Cytochrome c553, a heme-bearing electron carrier from Pseudomonadota, poses a problem of mixed chemistry. At this site, helices place hydrophobic side chains beside charged ones, while loops mingle tyrosines with polar groups. A binder has to cover the greasy parts without stranding charges away from water.

The target sequence is: MRVLAAAVLSLLLASAAAQAQDQAMAERLKPCAACHGEGGHSRDEVYYPSIAGKPQGYLQQQLRNFREGRRHNTVMAELLAPLSDDYLRAIAAYYAQQPPTLAAREPVADAALLARGAKLVREGDAARQLPACSRCHGGQLAGVQPAIPSLAGLGRDYLSAQLGAWRSGVRQALAPDCMAQIARKLDEAEINALSAYIAALPVNAQTRPAEHPDGKLPLDCGSVP

The starting nanobody is: QVKLQESGGGLVQPGESLTLSCAVSVRLTRHDNVGWYRQAPGKQREMVASILPASFERYLDSVKGRFTVSRDNTKNTVKLQMNSLKPEDTAIYYCNAIIQKPYGNDQYWGQGTQVTVSS

Co-folded model of the target and the binder:
């Protein structure tokens, strides 16, 4: 009786301490939430992406890319400039533990465009050595731990802008830059098809990144450990 | 062509107050970031106060409690209320706006206005 009561009390105290730590971190991250929303659930995804529930390795790499100039945004770079690598890791860990941002967008009324996007996602184009998006980003495009982001739940304009930024070289990642290689093989019509299809993919409360890739990745990626 | 025009700088005694104003030539939205930077002779330009989306205000530690930034989107103006001024607040003060776009942003600066606090 007394041994069981002591064990239950210890578990209750550990749970309360963990909740207090999360609340303290949420307070420290108020500057981030000003744009990205509480818990990383953006209210303005045209301008500021949701970051909740993405793999920690991906988030940590993006914070470093902004701070170090591989990914450009004046506000992000300024906010991150004084922060240590350890603090960036803590930020990434916090947001990675948040539940995903729910999404249920209506697809565009262009069945041929959606079919072209779906085909690129599932099959890629072997003749151009363009792998299926699902081979890296998971079968549901929900991402893959530790560092491959979800695509489901992202807005169409954001997706088009990021693919275009990689294709042009405005956005870069650690070498070898897999997404630059992918984006440079895509034309504008294909970026449009991919963005239209992916933006309509739902995110529900059970959506999570896969724990492991489903086989060997088709490219060597400097951002994936 | 976004233009920012500062006004309200001048020479004051320690402990006095000034209000800086910045007229912005385009309609500001709730997505746009606005604020004030300063540069003293021989020093790097530093953020003094800024307003992020959701009305989140940031302040340089040395001015917190003394300076207040505000914006009026209907008049397209940004203001800096500077109270309890000190000689170390002497600098050129610049209005700053970051105009948000769906996939990036553009940053704009005013010409600066001199604030001098006599020693």
């Amino acid at each position: 009786m007394r041994v069981l009561a002591a064990a239950v009390l210890s578990l209750l105290l550990a749970s309360a301490a963990a909740q207090a730590q999360d609340q303290a971190m949420a307070e420290r991250l108020k500057p981030c939430a000003a744009c990205h929303g509480e818990g990383g659930h953006s209210r303005d995804e045209v301008y500021y992406p949701s970051i909740a529930g993405k793999p920690q390795g991906y988030l940590q790499q993006q914070l470093r890319n902004f701070r170090e100039g591989r990914r450009h945004n004046t506000v992000m770079a300024e906010l991150l400039a004084p922060l240590s690598d350890d603090y960036l890791r803590a930020i990434a860990a916090y947001y990675a533990q948040q539940p995903p941002t729910l999404a249920a967008r209506e697809p565009v009324a262009d069945a041929a465009l959606l079919a072209r996007g779906a085909k690129l996602v599932r099959e890629g184009d072997a003749a151009r050595q363009l792998p299926a998006c699902s081979r890296c980003h998971g079968g549901q495009l929900a991402g893959v731990q530790p560092a491959i982001p979800s695509l489901a739940g992202l807005g169409r304009d954001y997706l088009s802008a990021q693919l275009g930024a990689w294709r042009s070289g405005v956005r870069q990642a650690l070498a070898p830059d897999c997404m630059a290689q992918i984006a440079r093989k895509l034309d504008e019509a294909e970026i449009n098809a991919l963005s239209a299809y992916i933006a309509a993919l739902p995110v529900n409360a059970q959506t999570r990144p896969a724990e492991h890739p489903d086989g060997k990745l088709p490219l060597d990626c400097g951002s994936v450990p | 062509q976004v233009k920012l025009q500062e006004s309200g700088g001048g020479l004051v005694q320690p402990g006095e107050s000034l209000t800086l104003s910045c007229a912005v030539s385009v309609r500001l939205t709730r997505h746009d970031n606005v604020g004030w930077y300063r540069q003293a002779p021989g020093k790097q330009r530093e953020m003094v106060a800024s307003i992020l989306p959701a009305s989140f205000e940031r302040y340089l530690d040395s001015v917190k409690g003394r300076f207040t930034v505000s914006r009026d989107n209907t008049k397209n103006t940004v203001k800096l209320q500077m109270n309890s001024l000190k000689p170390e607040d002497t600098a050129i003060y610049y209005c700053n706006a970051i105009i948000q776009k769906p996939y990036g942003n553009d940053q704009y600066w005013g010409q600066g206005t001199q604030v001098t606090v006599s020693s």

Numbering runs sequentially along each chain, rather than by an antibody scheme. All structures and binding effects here are computed, not measured. Each round applies one or more swaps to the template, the best design so far, and is judged against it.

## Round 1: L52T/I98W/Y103L

The binder's L52, in CDR2, rests against target A34, while its CDR3 residues I98 and Y103 meet target V75 and A161. How does L52T/I98W/Y103L look for binding?

Very poor: predicted binding deteriorates sharply, and the template stays. No reliable bound structure emerges. Tryptophan may be too bulky, or the smaller replacements may leave gaps, but their effects cannot be separated.

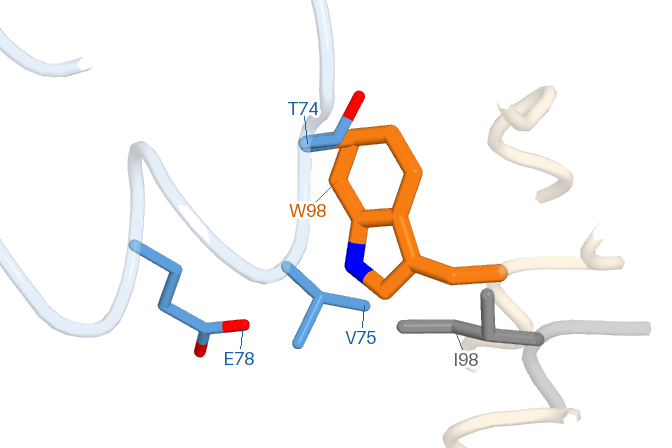
I98W is shown with the old side chain gray, the new one orange, and target T74, V75 and E78 blue. These views use one predicted model apiece and draw its polar contacts as dashes; the text goes by what most predictions agree on, which may be fewer bonds.

## Round 2: R30L/N105L

In CDR1, binder R30 forms a salt bridge with target D44; in CDR3, N105 grazes target N73, T74 and V75. Suppose R30L/N105L were present. Would the nanobody become a poorer binder?

Yes, a far poorer one in the prediction, so both swaps are dropped. Its placement becomes uncertain. Leucine offers neither charge nor side-chain hydrogen bonds, which could matter at either position.

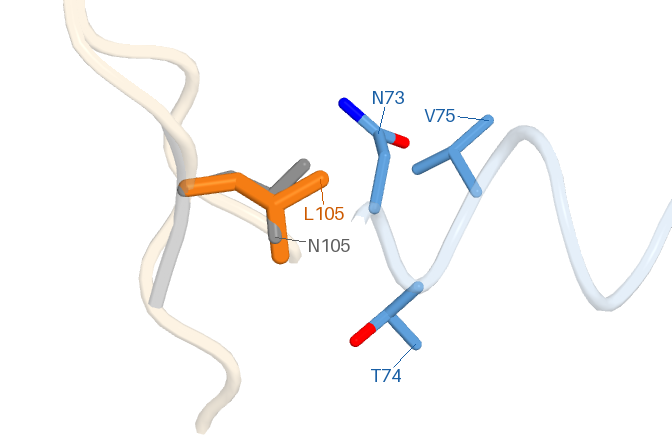
N105L is shown beside target N73, T74 and V75.

## Round 3: R58N

The binder's CDR2 residue R58 pairs with the charge of target E78 and leans on target L79. Should R58N be avoided?

Yes, computed binding drops steeply, and arginine stays. There is no trustworthy complex to inspect, but asparagine probably lacks the reach to engage this helix.

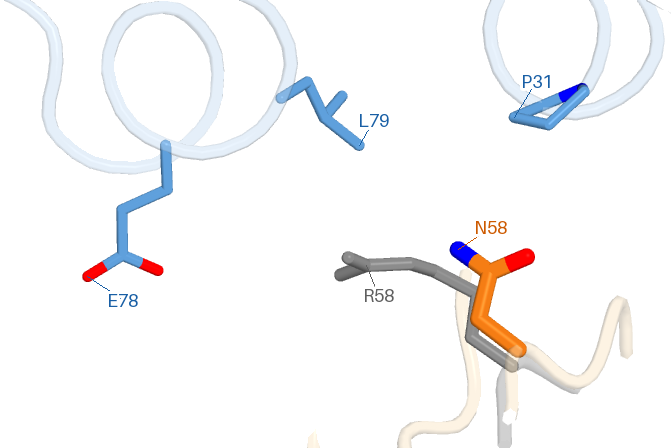
R58N appears with target P31, E78 and L79.

## Round 4: H31V

Binder H31, in CDR1, nestles against target D44 and Y47 and makes a backbone hydrogen bond with target Y48. Where does H31V belong: stronger binder, weaker binder, or no change?

Much weaker, as modelled, so it is discarded. No dependable binding geometry is found. Short, branched valine may be unable to replace a flat, polar ring against this loop.

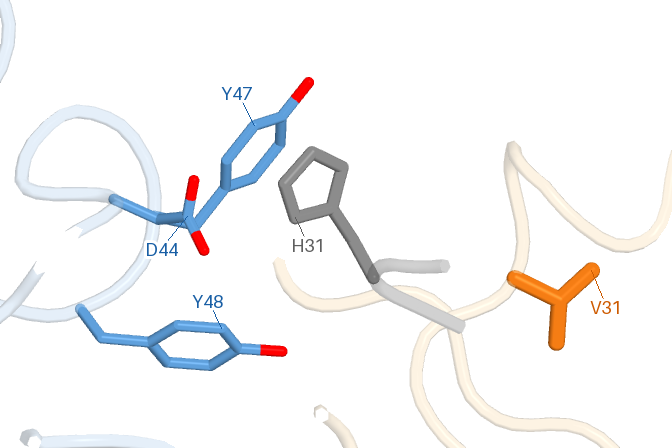
H31V is laid onto the earlier design's pose, beside target D44, Y47 and Y48.

## Round 5: N33S/P102D

The binder's N33, in CDR1, brushes target Y48 and V75, and its P102, in CDR3, sits on target V46. How does N33S/P102D look for binding?

Poor: predicted binding declines, and the template is unchanged. The new contacts are unresolved. Aspartate may loosen the loop or put charge against a greasy neighbour, though serine could also contribute.

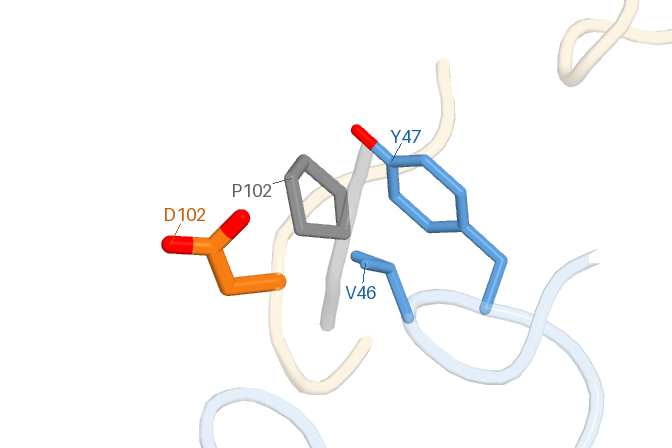
P102D is shown near target V46 and Y47.

## Round 6: H31A/R58L

Binder H31 meets target D44, Y47 and Y48, while binder R58 reaches target E78 and L79. Suppose H31A/R58L were present. Would binding suffer?

Yes, severely, according to the calculation, and neither swap is kept. Again no convincing arrangement appears. Together with the single swaps, this suggests that aliphatic side chains are poor substitutes in this pair.

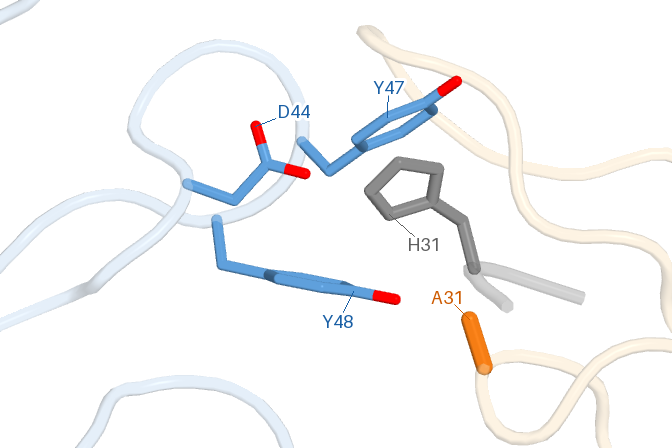
H31A appears beside target D44, Y47 and Y48.

## Round 7: N105D

Binder N105 lies only lightly against target N73, T74 and V75. Should N105D be avoided?

No, it greatly boosts predicted binding and enters the template. D105 settles against target N73 and T74, hydrogen bonding to both and to the T74 backbone. Binder N33 also gains packing with target V75, and binder I98 with target T74. Aspartate keeps asparagine's size but accepts hydrogen bonds more strongly, which likely suits the donors where this target loop enters a helix.

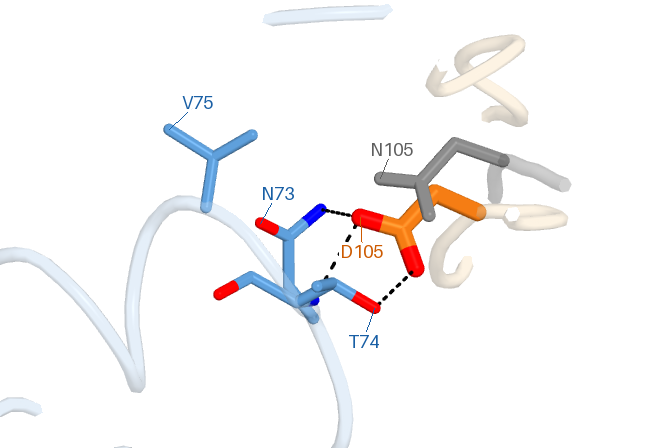
N105D is shown with target N73, T74 and V75.

## Round 8: F56Y

In CDR2, binder F56 covers target K30, P31 and A34. Which bin fits F56Y: stronger, weaker, or no change?

Essentially no change in expected binding, so the template keeps phenylalanine. Tyrosine covers the same residues, suggesting that the ring does the work and the hydroxyl adds little.

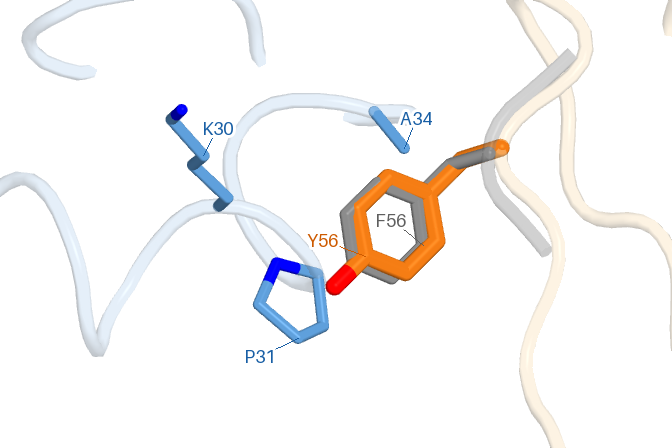
F56Y appears with target K30, P31 and A34.

## Round 9: A54F/P102K

Binder A54, in CDR2, scarcely reaches target A34. Binder P102 now rests on target Y47 and makes a backbone hydrogen bond with target Q162. How does A54F/P102K look?

Unfavorable: modelled binding weakens, and the pair is set aside. F54 meets target Y48, and K102 forms a salt bridge with target D157. Meanwhile, target Y48 loses its contact with binder Q100 and changes its hydrogen bonding with binder H31. The new contacts may not repay that rearrangement or the loss of proline's rigidity.

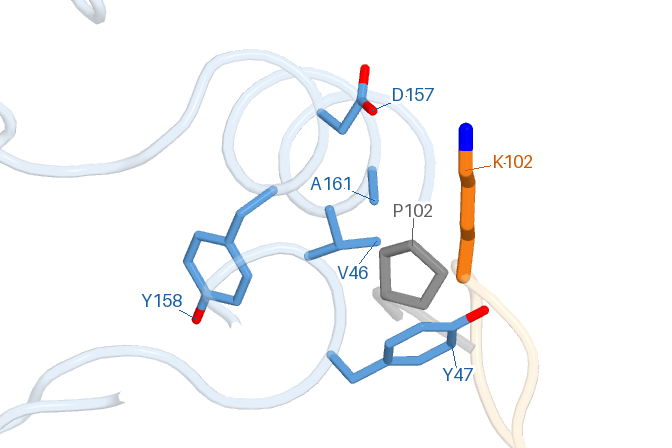
P102K is shown among target V46, Y47, D157, Y158 and A161.

## Round 10: A54F

Binder A54 still only skims target A34. Suppose A54F were present alone. Would this be a poorer binder?

Yes, it is predicted to be poorer, and the template stands. F54 lies against target C35 and Y48, but binder L52 loses target A34 and binder Q100 loses target Y48. In this template, the ring seems to gain contact at its neighbours' expense.

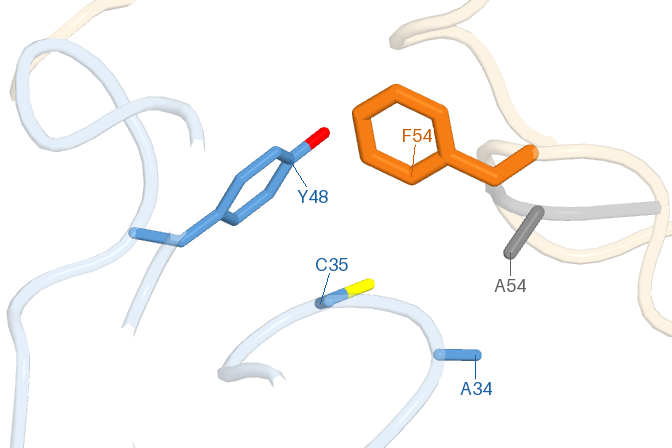
A54F appears beside target A34, C35 and Y48.

## Round 11: L52M/F56Y/Q107R

Binder L52 touches target A34, and binder F56 spans target K30, P31 and A34. In CDR3, Q107 just brushes target T74. Should L52M/F56Y/Q107R be avoided?

No, computed binding improves, and all three swaps join the template. M52 and Y56 preserve the old contacts, while R107 lies along target T74 and forms a salt bridge with target E78. Binder D105 adds a hydrogen bond to the target's V75 backbone, though binder P102 leaves target Y47. The new charge pair is a plausible cause, but Q107R is not tested alone.

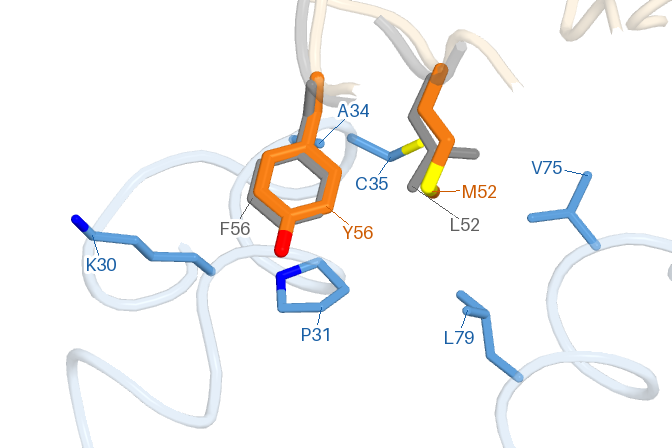
F56Y and L52M are shown with target K30, P31, A34, C35, V75 and L79.

## Round 12: A54F/K101T

Binder A54 has only a glancing contact with target A34, as does CDR3's K101 with target Y47. Does A54F/K101T sort as stronger, weaker, or unchanged?

Stronger, by prediction, and both swaps are carried forward. F54 now rests on target R43 and Y48, while T101 remains at the fringe of target Y47. Binder H31 gains packing with target Y48, and binder P102 regains target Y47. However, binder M52 leaves target A34, and binder R58 loses its salt bridge.

Since A54F hurt earlier, its effect may depend on T101 or the previous round's swaps. The contacts do not settle which.

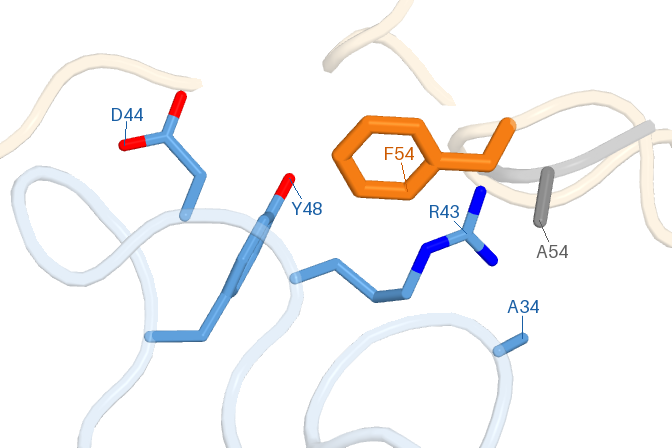
A54F appears with target A34, R43, D44 and Y48.

## Round 13: Y56D

Binder Y56 lies across target K30, P31 and A34. How does Y56D look for binding?

Very poor: expected binding falls sharply, so tyrosine stays. D56 finds no lasting partner, despite the nearby target lysine. Among other shifts, binder Y37 loses its hydrogen bond to target E78, and binder F54 leaves target R43. This patch apparently needs a broad ring more than a complementary charge.

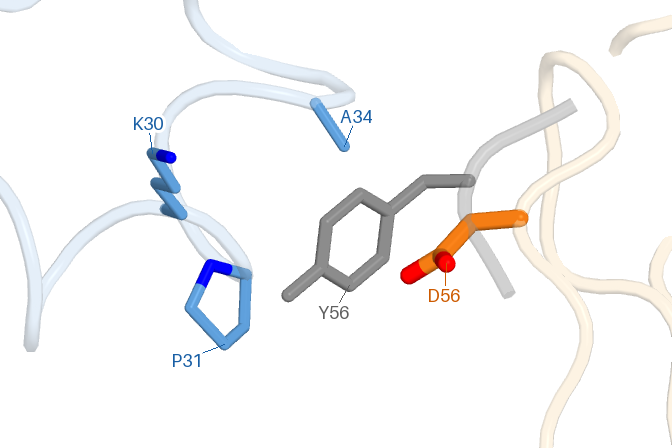
Y56D is shown beside target K30, P31 and A34.

## Round 14: I98L/R107N

Binder I98 sits against target T74 and V75, while binder R107 touches target T74 and pairs with target E78. Suppose I98L/R107N were present. Would binding weaken?

Yes, the predicted loss is large, and both swaps are rejected. L98 keeps the same partners, but N107 loses the salt bridge and hardly reaches target T74. Binder D105 also loses its hydrogen bond to target N73, although binder R58 pairs with target E78 again. Losing arginine's reach and charge is a likely factor, but leucine's different shape may matter too.

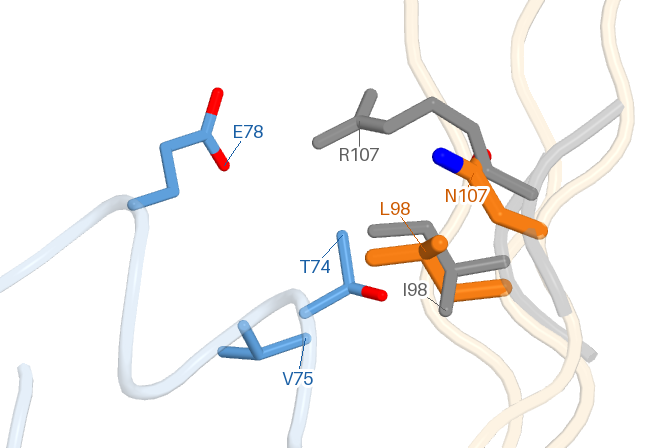
I98L and R107N appear with target T74, V75 and E78.

## What this target wants

The best design overall comes from round 12. It carries L52M/A54F/F56Y/K101T/N105D/Q107R, has a confidently modelled interface, and is predicted to bind far better than the start.

Its sequence is: QVKLQESGGGLVQPGESLTLSCAVSVRLTRHDNVGWYRQAPGKQREMVASIMPFSYERYLDSVKGRFTVSRDNTKNTVKLQMNSLKPEDTAIYYCNAIIQTPYGDDRYWGQGTQVTVSS

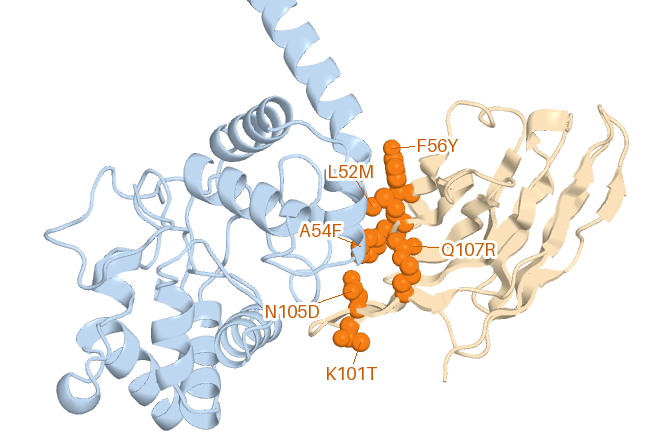
The final complex shows the target in pale blue and the binder in pale orange, with side chains that differ from the start as orange spheres.

The predictions most clearly favor aspartate at binder position 105, accepting hydrogen bonds from target N73 and T74. Around it, they favor keeping binder I98 against target V75, binder R58 against target L79, and binder R107 and framework Y37 facing target E78, although of these only R58 is tested alone.

They also favor histidine at binder position 31, against target D44, Y47 and Y48, and an aromatic ring at position 56, over target K30, P31 and A34. Phenylalanine at binder position 54 is supported only in the final combination. The predictions argue against small aliphatic residues at 31, aspartate at 56, and shorter, neutral replacements for the arginines at 58 and, less certainly, 107.